Student: The target is an archaeal DUF424 family protein: MSKQKEMYIKEHNLDSGLMVAVCDTELVGKCFVDGELKLEITEGFYKGEEVTEREVIASLKLATIANLVGKRAIKCAVDNNFIADANVIFVDGVPHAQMVKF

The starting nanobody is: QVQLVESGGGLVQAGGSLRLSCTASGRTSRIHQMAWFRQAPGKEREFLATVSWSSGRTYYMDSVKGRFTISRDKGKNTVYLQMDSLKPEDTAVYYCTATTLDRLSNPYWGQGTQVTVSS

Folding the sequences together gives this model.
């Protein structure tokens, strides 16, 4: 596991449970367009605490929903079986997936 | 709604090359990306590469980068996987997927085509 803080995580408390937004740090503030899809990495949704991979894993274990953007965030989630590769989409080369626990 | 048919699999010797094709039919106007996966006996299904349908932009897993090339022909609704420098560990059933704008988290799957790489 990486000990470097290369991702942001922001927690959103919903009526349905904990939702976390995870993105690679360099993507915050950017917008990607690919055909009819638009992926906006807004600070309000994604820019929370700067975290390590270990911290992301811990938060994903608690979350009922997660929104993940970026190569490092997606790799972390796939390698730890929070999402499947098949659930990943690419928008202008940027990977994105949503995790939903039930 | 979308049907995918893979072809081009077969038996090839190590170091050889093979080109897979996957043709989409049905309601294809909403395809966002197409991708290739594989599953070797006794192993979990593995993502390999994807191509954006609109932009043509590609992404590859490190395990196949430099050896495999994904491409698409929008006019034929077909995605290709050119596989070079094949190794016995590439032996698997290869699956094509299509992700549509109305089903971003649950792609359509083909039935697969067998690739066997012998030493």
């Amino acid at each position: 596991m990486s000990k470097q803080k290369e991702m942001y995580i922001k927690e959103h408390n919903l009526d349905s449970g904990l939702m976390v937004a995870v993105c690679d740090t360099e993507l915050v503030g950017k917008c990607f367009v690919d055909g009819e899809l638009k992926l906006e990495i807004t600070e309000g949704f994604y820019k929370g605490e700067e975290v390590t991979e270990r911290e992301v894993i811990a938060s994903l274990k608690l979350a009922t929903i997660a929104n993940l953007v970026g190569k490092r965030a997606i790799k972390c989630a796939v390698d730890n079986n929070f999402i499947a590769d098949a659930n990943v989409i690419f928008v202008d080369g940027v990977p994105h997936a949503q995790m939903v626990k039930f | 709604q979308v049907q995918l048919v893979e072809s081009g699999g077969g038996l090839v010797q190590a170091g050889g090359s093979l080109r897979l094709s996957c043709t989409a039919s049905g309601r294809t106007s909403r395809i966002h990306q197409m991708a290739w996966f594989r599953q070797a006996p006794g192993k979990e299904r593995e993502f390999l590469a994807t191509v954006s349908w609109s932009s043509g932009r590609t992404y590859y897993m490190d395990s196949v980068k430099g050896r495999f090339t994904i491409s698409r022909d929008k006019g034929k609704n077909t995605v290709y996987l050119q596989m070079d420098s094949l190794k016995p560990e590439d032996t698997a059933v290869y699956y094509c997927t299509a992700t549509t704008l109305d089903r971003l988290s649950n792609p359509y799957w083909g039935q697969g085509t067998q690739v066997t790489v012998s030493s």

Tutor: Every structure and outcome here is a computed prediction, not a laboratory measurement.

Student: Numbering each chain sequentially, does Q33F+S55N in the nanobody tend to improve or spoil binding?

Tutor: It is predicted to spoil it badly. Originally, Q33 in CDR1 hydrogen-bonds to the backbone of target V88 and F90, and S55 in CDR2 bonds to target D34. The variant has no reliable placement. A phenylalanine side chain cannot make glutamine's hydrogen bonds, though either change could be responsible.

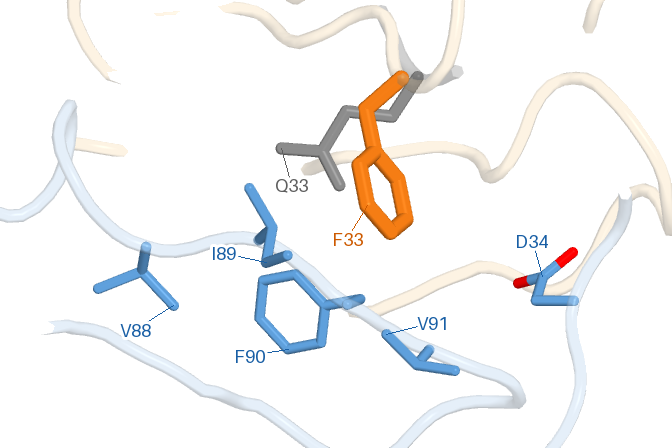
Q33F overlaid on the earlier pose near target V88, I89 and F90, with the old side chain gray, the new one orange and target residues blue. Dashes in these pictures mark polar contacts in a single prediction; the discussion ignores those that don't recur across predictions.

Student: Rate S55D+R57F as positive, negative or null for affinity.

Tutor: Strongly negative, by prediction. Binder R57 forms a salt bridge and a backbone hydrogen bond with target D92. No dependable complex emerges, plausibly because phenylalanine removes that charge pairing while the new aspartate repels target D34.

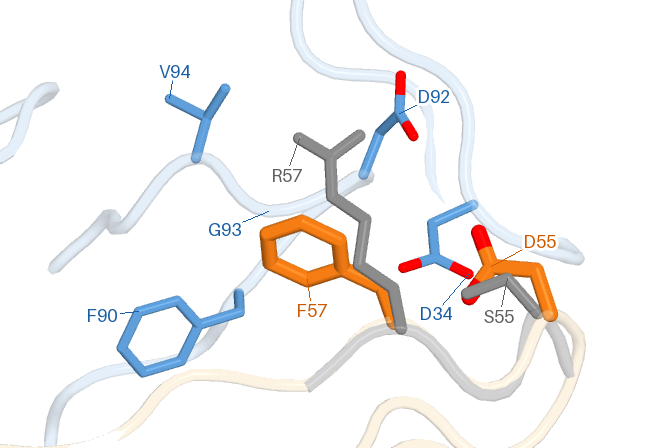
S55D+R57F overlaid on the earlier pose near target D34, D92 and G93.

Student: Where does R30T+L104I stand relative to the working design?

Tutor: Far behind in predicted binding, with its position unresolved. Threonine cannot keep binder R30's salt bridge to target E36. L104 in CDR3 rests against target L37 and I89, where isoleucine's earlier branching may fit poorly. The two effects cannot be separated.

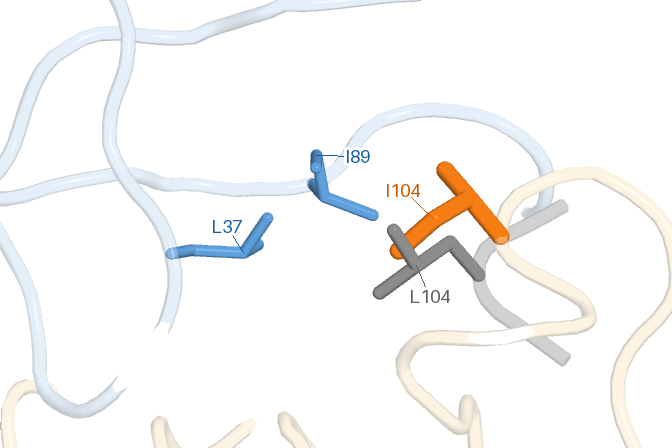
L104I beside target L37 and I89.

Student: Does S52D+R57K improve or spoil binding?

Tutor: It is expected to spoil it severely, and the new contacts are uncertain. Binder S52 hydrogen-bonds to target D34, so aspartate would bring two acids together. Lysine keeps arginine's charge but may not reproduce its hydrogen bonding to target D92.

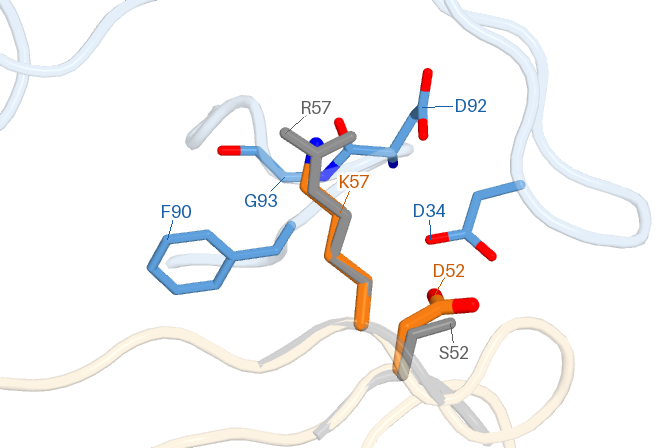
S52D+R57K overlaid on the earlier pose near target D34 and D92.

Student: Is H32V positive, negative or null for affinity?

Tutor: Negative, as modelled. Binder H32 touches target D34 and L37 and hydrogen-bonds to the backbone of target F90. Valine keeps only the L37 contact. Binder R30 also loses its salt bridge, and binder Q33 its bond to target V88, suggesting that a short nonpolar residue here unsettles CDR1.

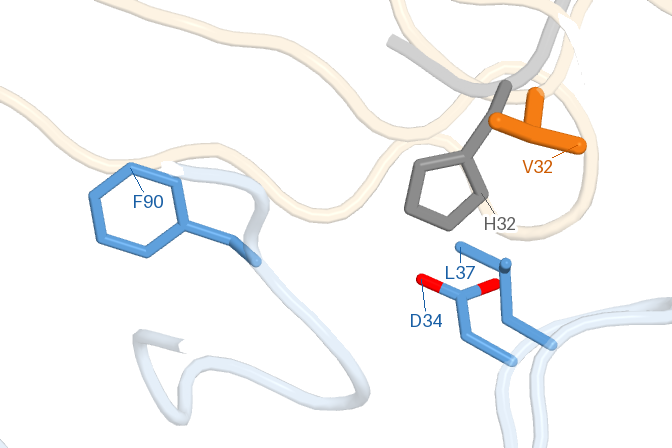
H32V beside target D34, L37 and F90.

Student: Where does T50V+L104Y stand against the working design?

Tutor: Far behind, the prediction says, without a trustworthy docking. Binder T50 lies against target F90, and valine is similar in size but lacks the hydroxyl. Tyrosine may be too bulky for leucine's place by target L37 and I89, but neither change is isolated.

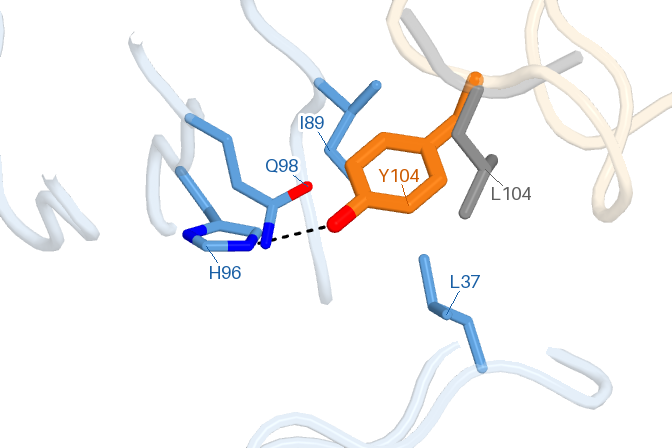
L104Y among target L37, I89, H96 and Q98.

Student: Does S52T help or hurt binding?

Tutor: It is predicted to hurt. Threonine retains a hydroxyl that could bond to target D34, yet the binder can no longer be placed with confidence. Perhaps the added methyl crowds the site or turns the hydroxyl away.

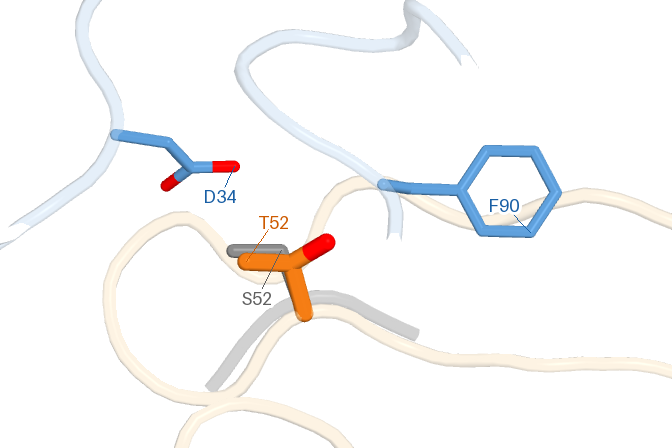
S52T beside target D34 and F90.

Student: How would you rate S52D+L104K for affinity?

Tutor: Strongly negative in the prediction, with no settled arrangement. Aspartate again would face target D34, while lysine brings a charge to the hydrophobic patch of target L37 and I89. Either could be costly.

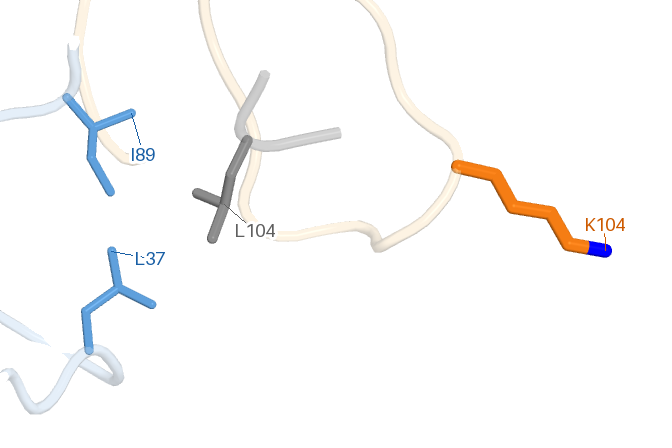
L104K overlaid on the earlier pose near target L37 and I89.

Student: Where does L104F alone stand?

Tutor: Far behind the working design in modelled binding. Leucine's contacts with target L37 and I89 give way to an undefined interface. Since phenylalanine is also hydrophobic, this patch probably selects for size and shape as well.

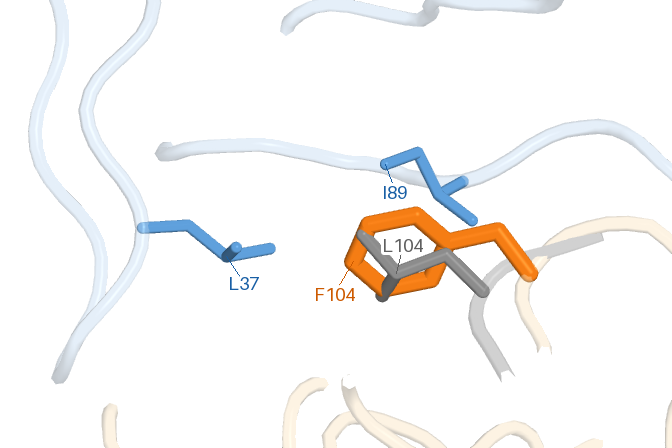
L104F beside target L37 and I89.

Student: Does S55L+Y59R improve or spoil binding?

Tutor: It spoils predicted binding badly, leaving no credible complex. Leucine cannot replace serine's hydrogen bond to target D34, and arginine removes the aromatic ring that binder Y59 sets against target F90. Both losses may matter.

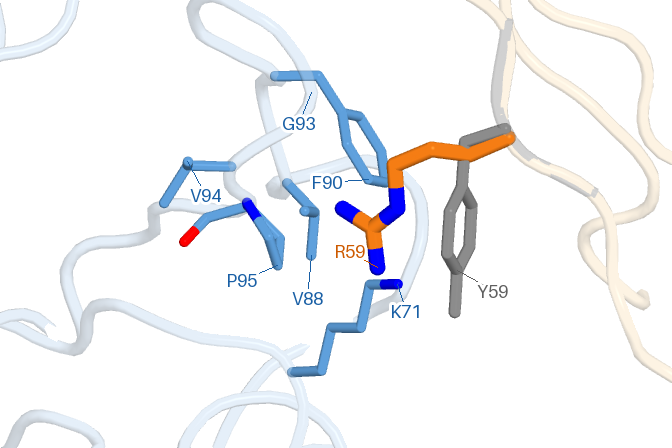
Y59R overlaid on the earlier pose near target K71, F90 and P95.

Student: Rate L101E+L104T for affinity.

Tutor: Strongly negative, as computed, and the geometry is uncertain. Binder L101 leans on target E36 and L37, so glutamate there risks charge repulsion. Threonine at binder position 104 offers less hydrophobic surface to target L37 and I89.

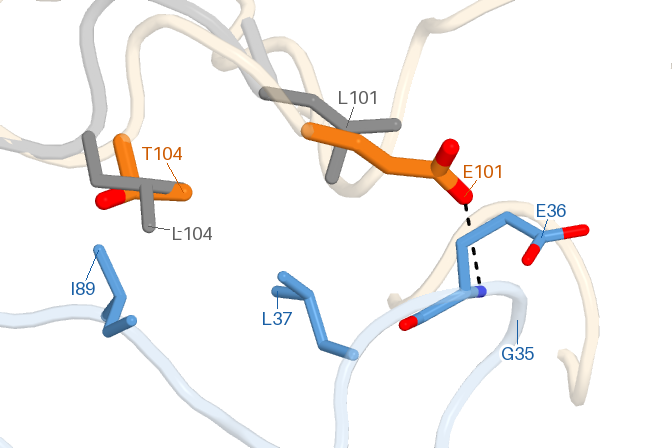
L101E+L104T beside target E36, L37 and I89.

Student: How does Q33Y+S55H compare with the working design?

Tutor: It is predicted to fall far behind, with no clear binding mode. Both changes put rings where slimmer polar residues make hydrogen bonds, to the target backbone and target D34 respectively. Crowding is a reasonable guess.

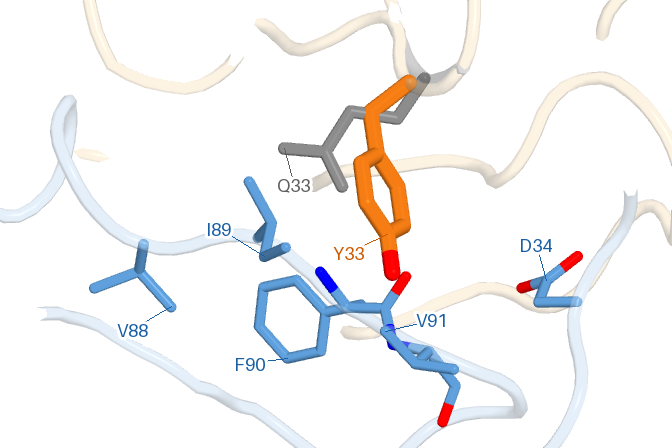
Q33Y overlaid on the earlier pose near target V88, I89 and F90.

Student: Does S55G+Y59V help or hurt binding?

Tutor: It is expected to hurt greatly, and no reliable contacts can be read. Glycine removes the hydroxyl that meets target D34, and valine probably cannot cover target F90 as tyrosine does. The starting nanobody remains the working design.

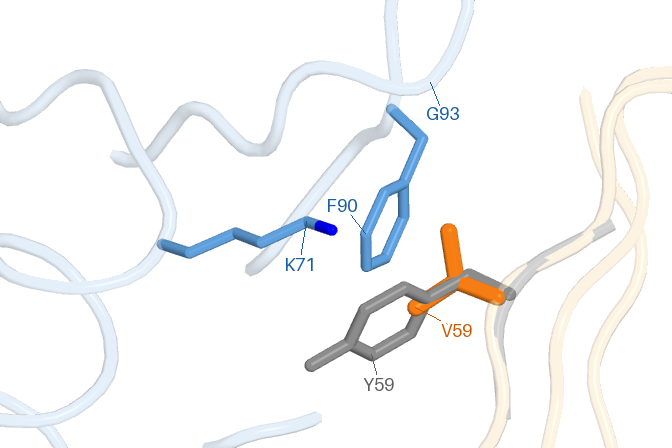
Y59V overlaid on the earlier pose near target K71, F90 and G93.

Student: Is H32Y+D102E positive, negative or null for affinity?

Tutor: Positive, by prediction, and both changes enter the working design. Binder Y32 keeps histidine's contacts with target D34 and L37 and the hydrogen bond to the backbone of target F90, and now also packs against that residue. The larger ring seems to fill more space while still bonding. Binder position 102 makes no lasting target contact before or after, so the contacts point toward tyrosine, but the pair cannot establish which change helps.

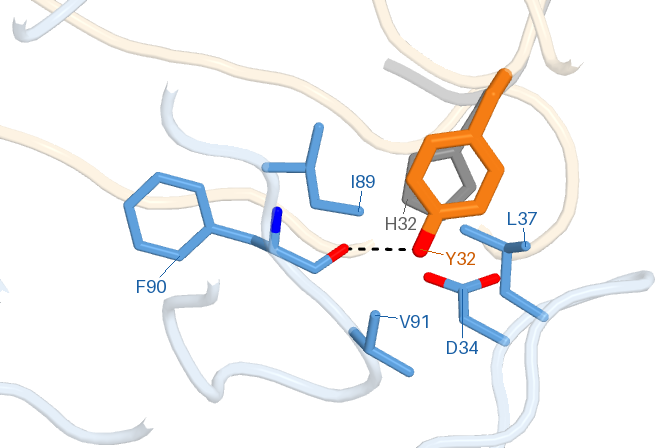
H32Y beside target D34, L37 and F90.

Student: Where does T50A stand relative to that working design?

Tutor: Ahead in predicted binding, so it is carried forward. Alanine still touches target F90, and binder Y32 gains contact with target I89. Meanwhile, binder Q33 loses its packing against target I89, binder F47 its packing against target D85, and binder R57 its bond to the backbone of target D92. A smaller residue may give target F90 more room, but the contacts alone do not explain the gain.

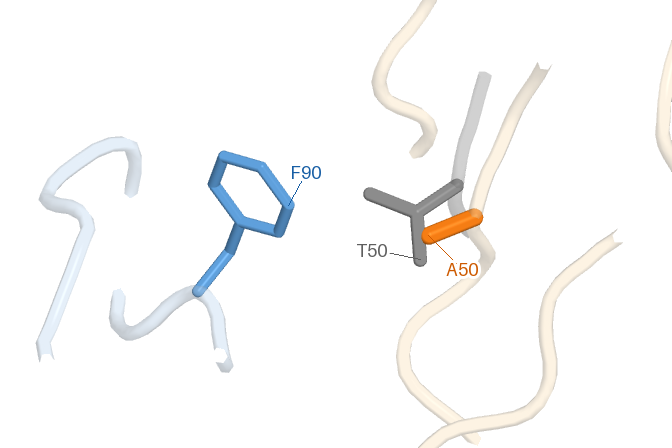
T50A beside target F90.

Student: Does S52K+S54T improve or spoil binding?

Tutor: It is predicted to spoil it severely and is not kept. Binder S54 only grazes target G35, whereas binder S52 bonds to target D34. Lysine might seem a good partner for that acid, but the variant finds no convincing position. The site may be too tight for it, although S54T could contribute.

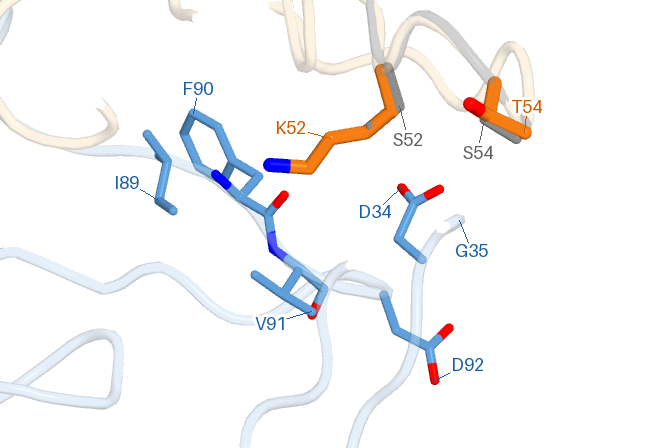
S52K+S54T overlaid on the earlier pose near target D34 and G35.

Student: Rate S105P+N106D for affinity.

Tutor: Positive, as modelled, and both join the working design. Proline keeps serine's backbone hydrogen bond to target N87 and adds packing against it. Binder N106 only brushes that residue, while aspartate hydrogen-bonds to it. Proline may also steady CDR3, though the credit cannot be divided. Elsewhere, binder Q33 recovers contacts with target V88 and I89, and binder R57 its bond to the backbone of target D92, while binder Y59 loses contact with target G93.

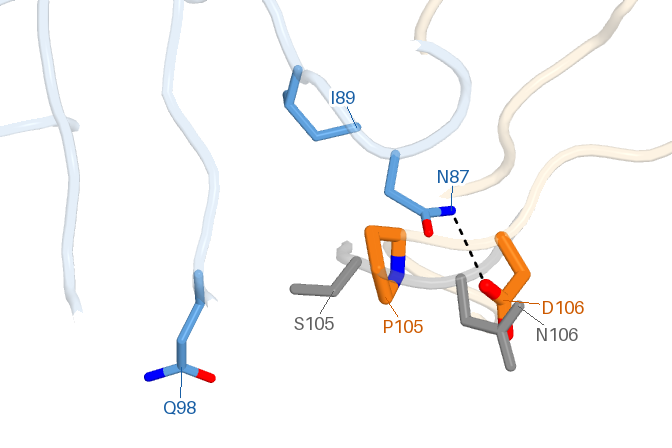
S105P+N106D beside target N87, I89 and Q98.

Student: Which design is best overall?

Tutor: The one carrying H32Y+T50A+D102E+S105P+N106D, which has a confidently modelled interface and is predicted to bind far better than the start: QVQLVESGGGLVQAGGSLRLSCTASGRTSRIYQMAWFRQAPGKEREFLAAVSWSSGRTYYMDSVKGRFTISRDKGKNTVYLQMDSLKPEDTAVYYCTATTLERLPDPYWGQGTQVTVSS

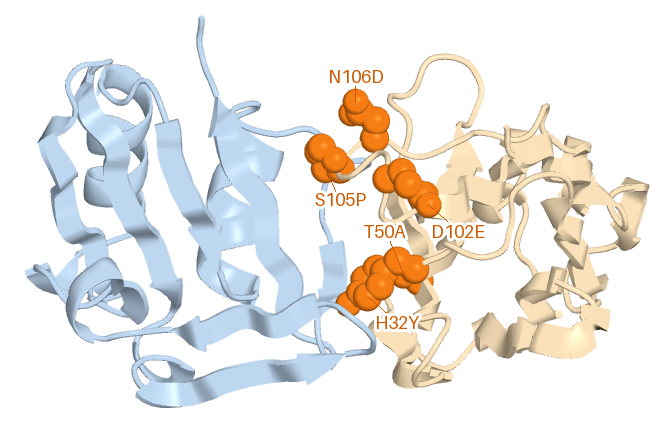
The final complex, with the target pale blue, the binder pale orange and side chains that differ from the start as orange spheres.

Student: What does this target want from a binder?

Tutor: The predictions favor hydrogen bonds to the target's strand backbone around F90, with close packing alongside. On the binder, that means tyrosine at 32, glutamine at 33, a small alanine at 50 and aromatic rings at 47 and 59.

The target's acids pair with small hydroxyls or arginines: binder S52 and S55 meet target D34, while binder R30, R45 and R57 meet target E36, D85 and D92. In CDR3, the predictions favor leucines at 101 and 104 against target L37, and proline and aspartate at 105 and 106 against target N87. Binder F37, P107 and W109 cover target A86, though no change probes them.

The clearest things to avoid, each seen alone, are valine at binder position 32, threonine at 52 and phenylalanine at 104. Paired changes also argue, less firmly, against acids facing target D34 or E36, rings at binder position 33, and giving up binder S55, R57 or Y59.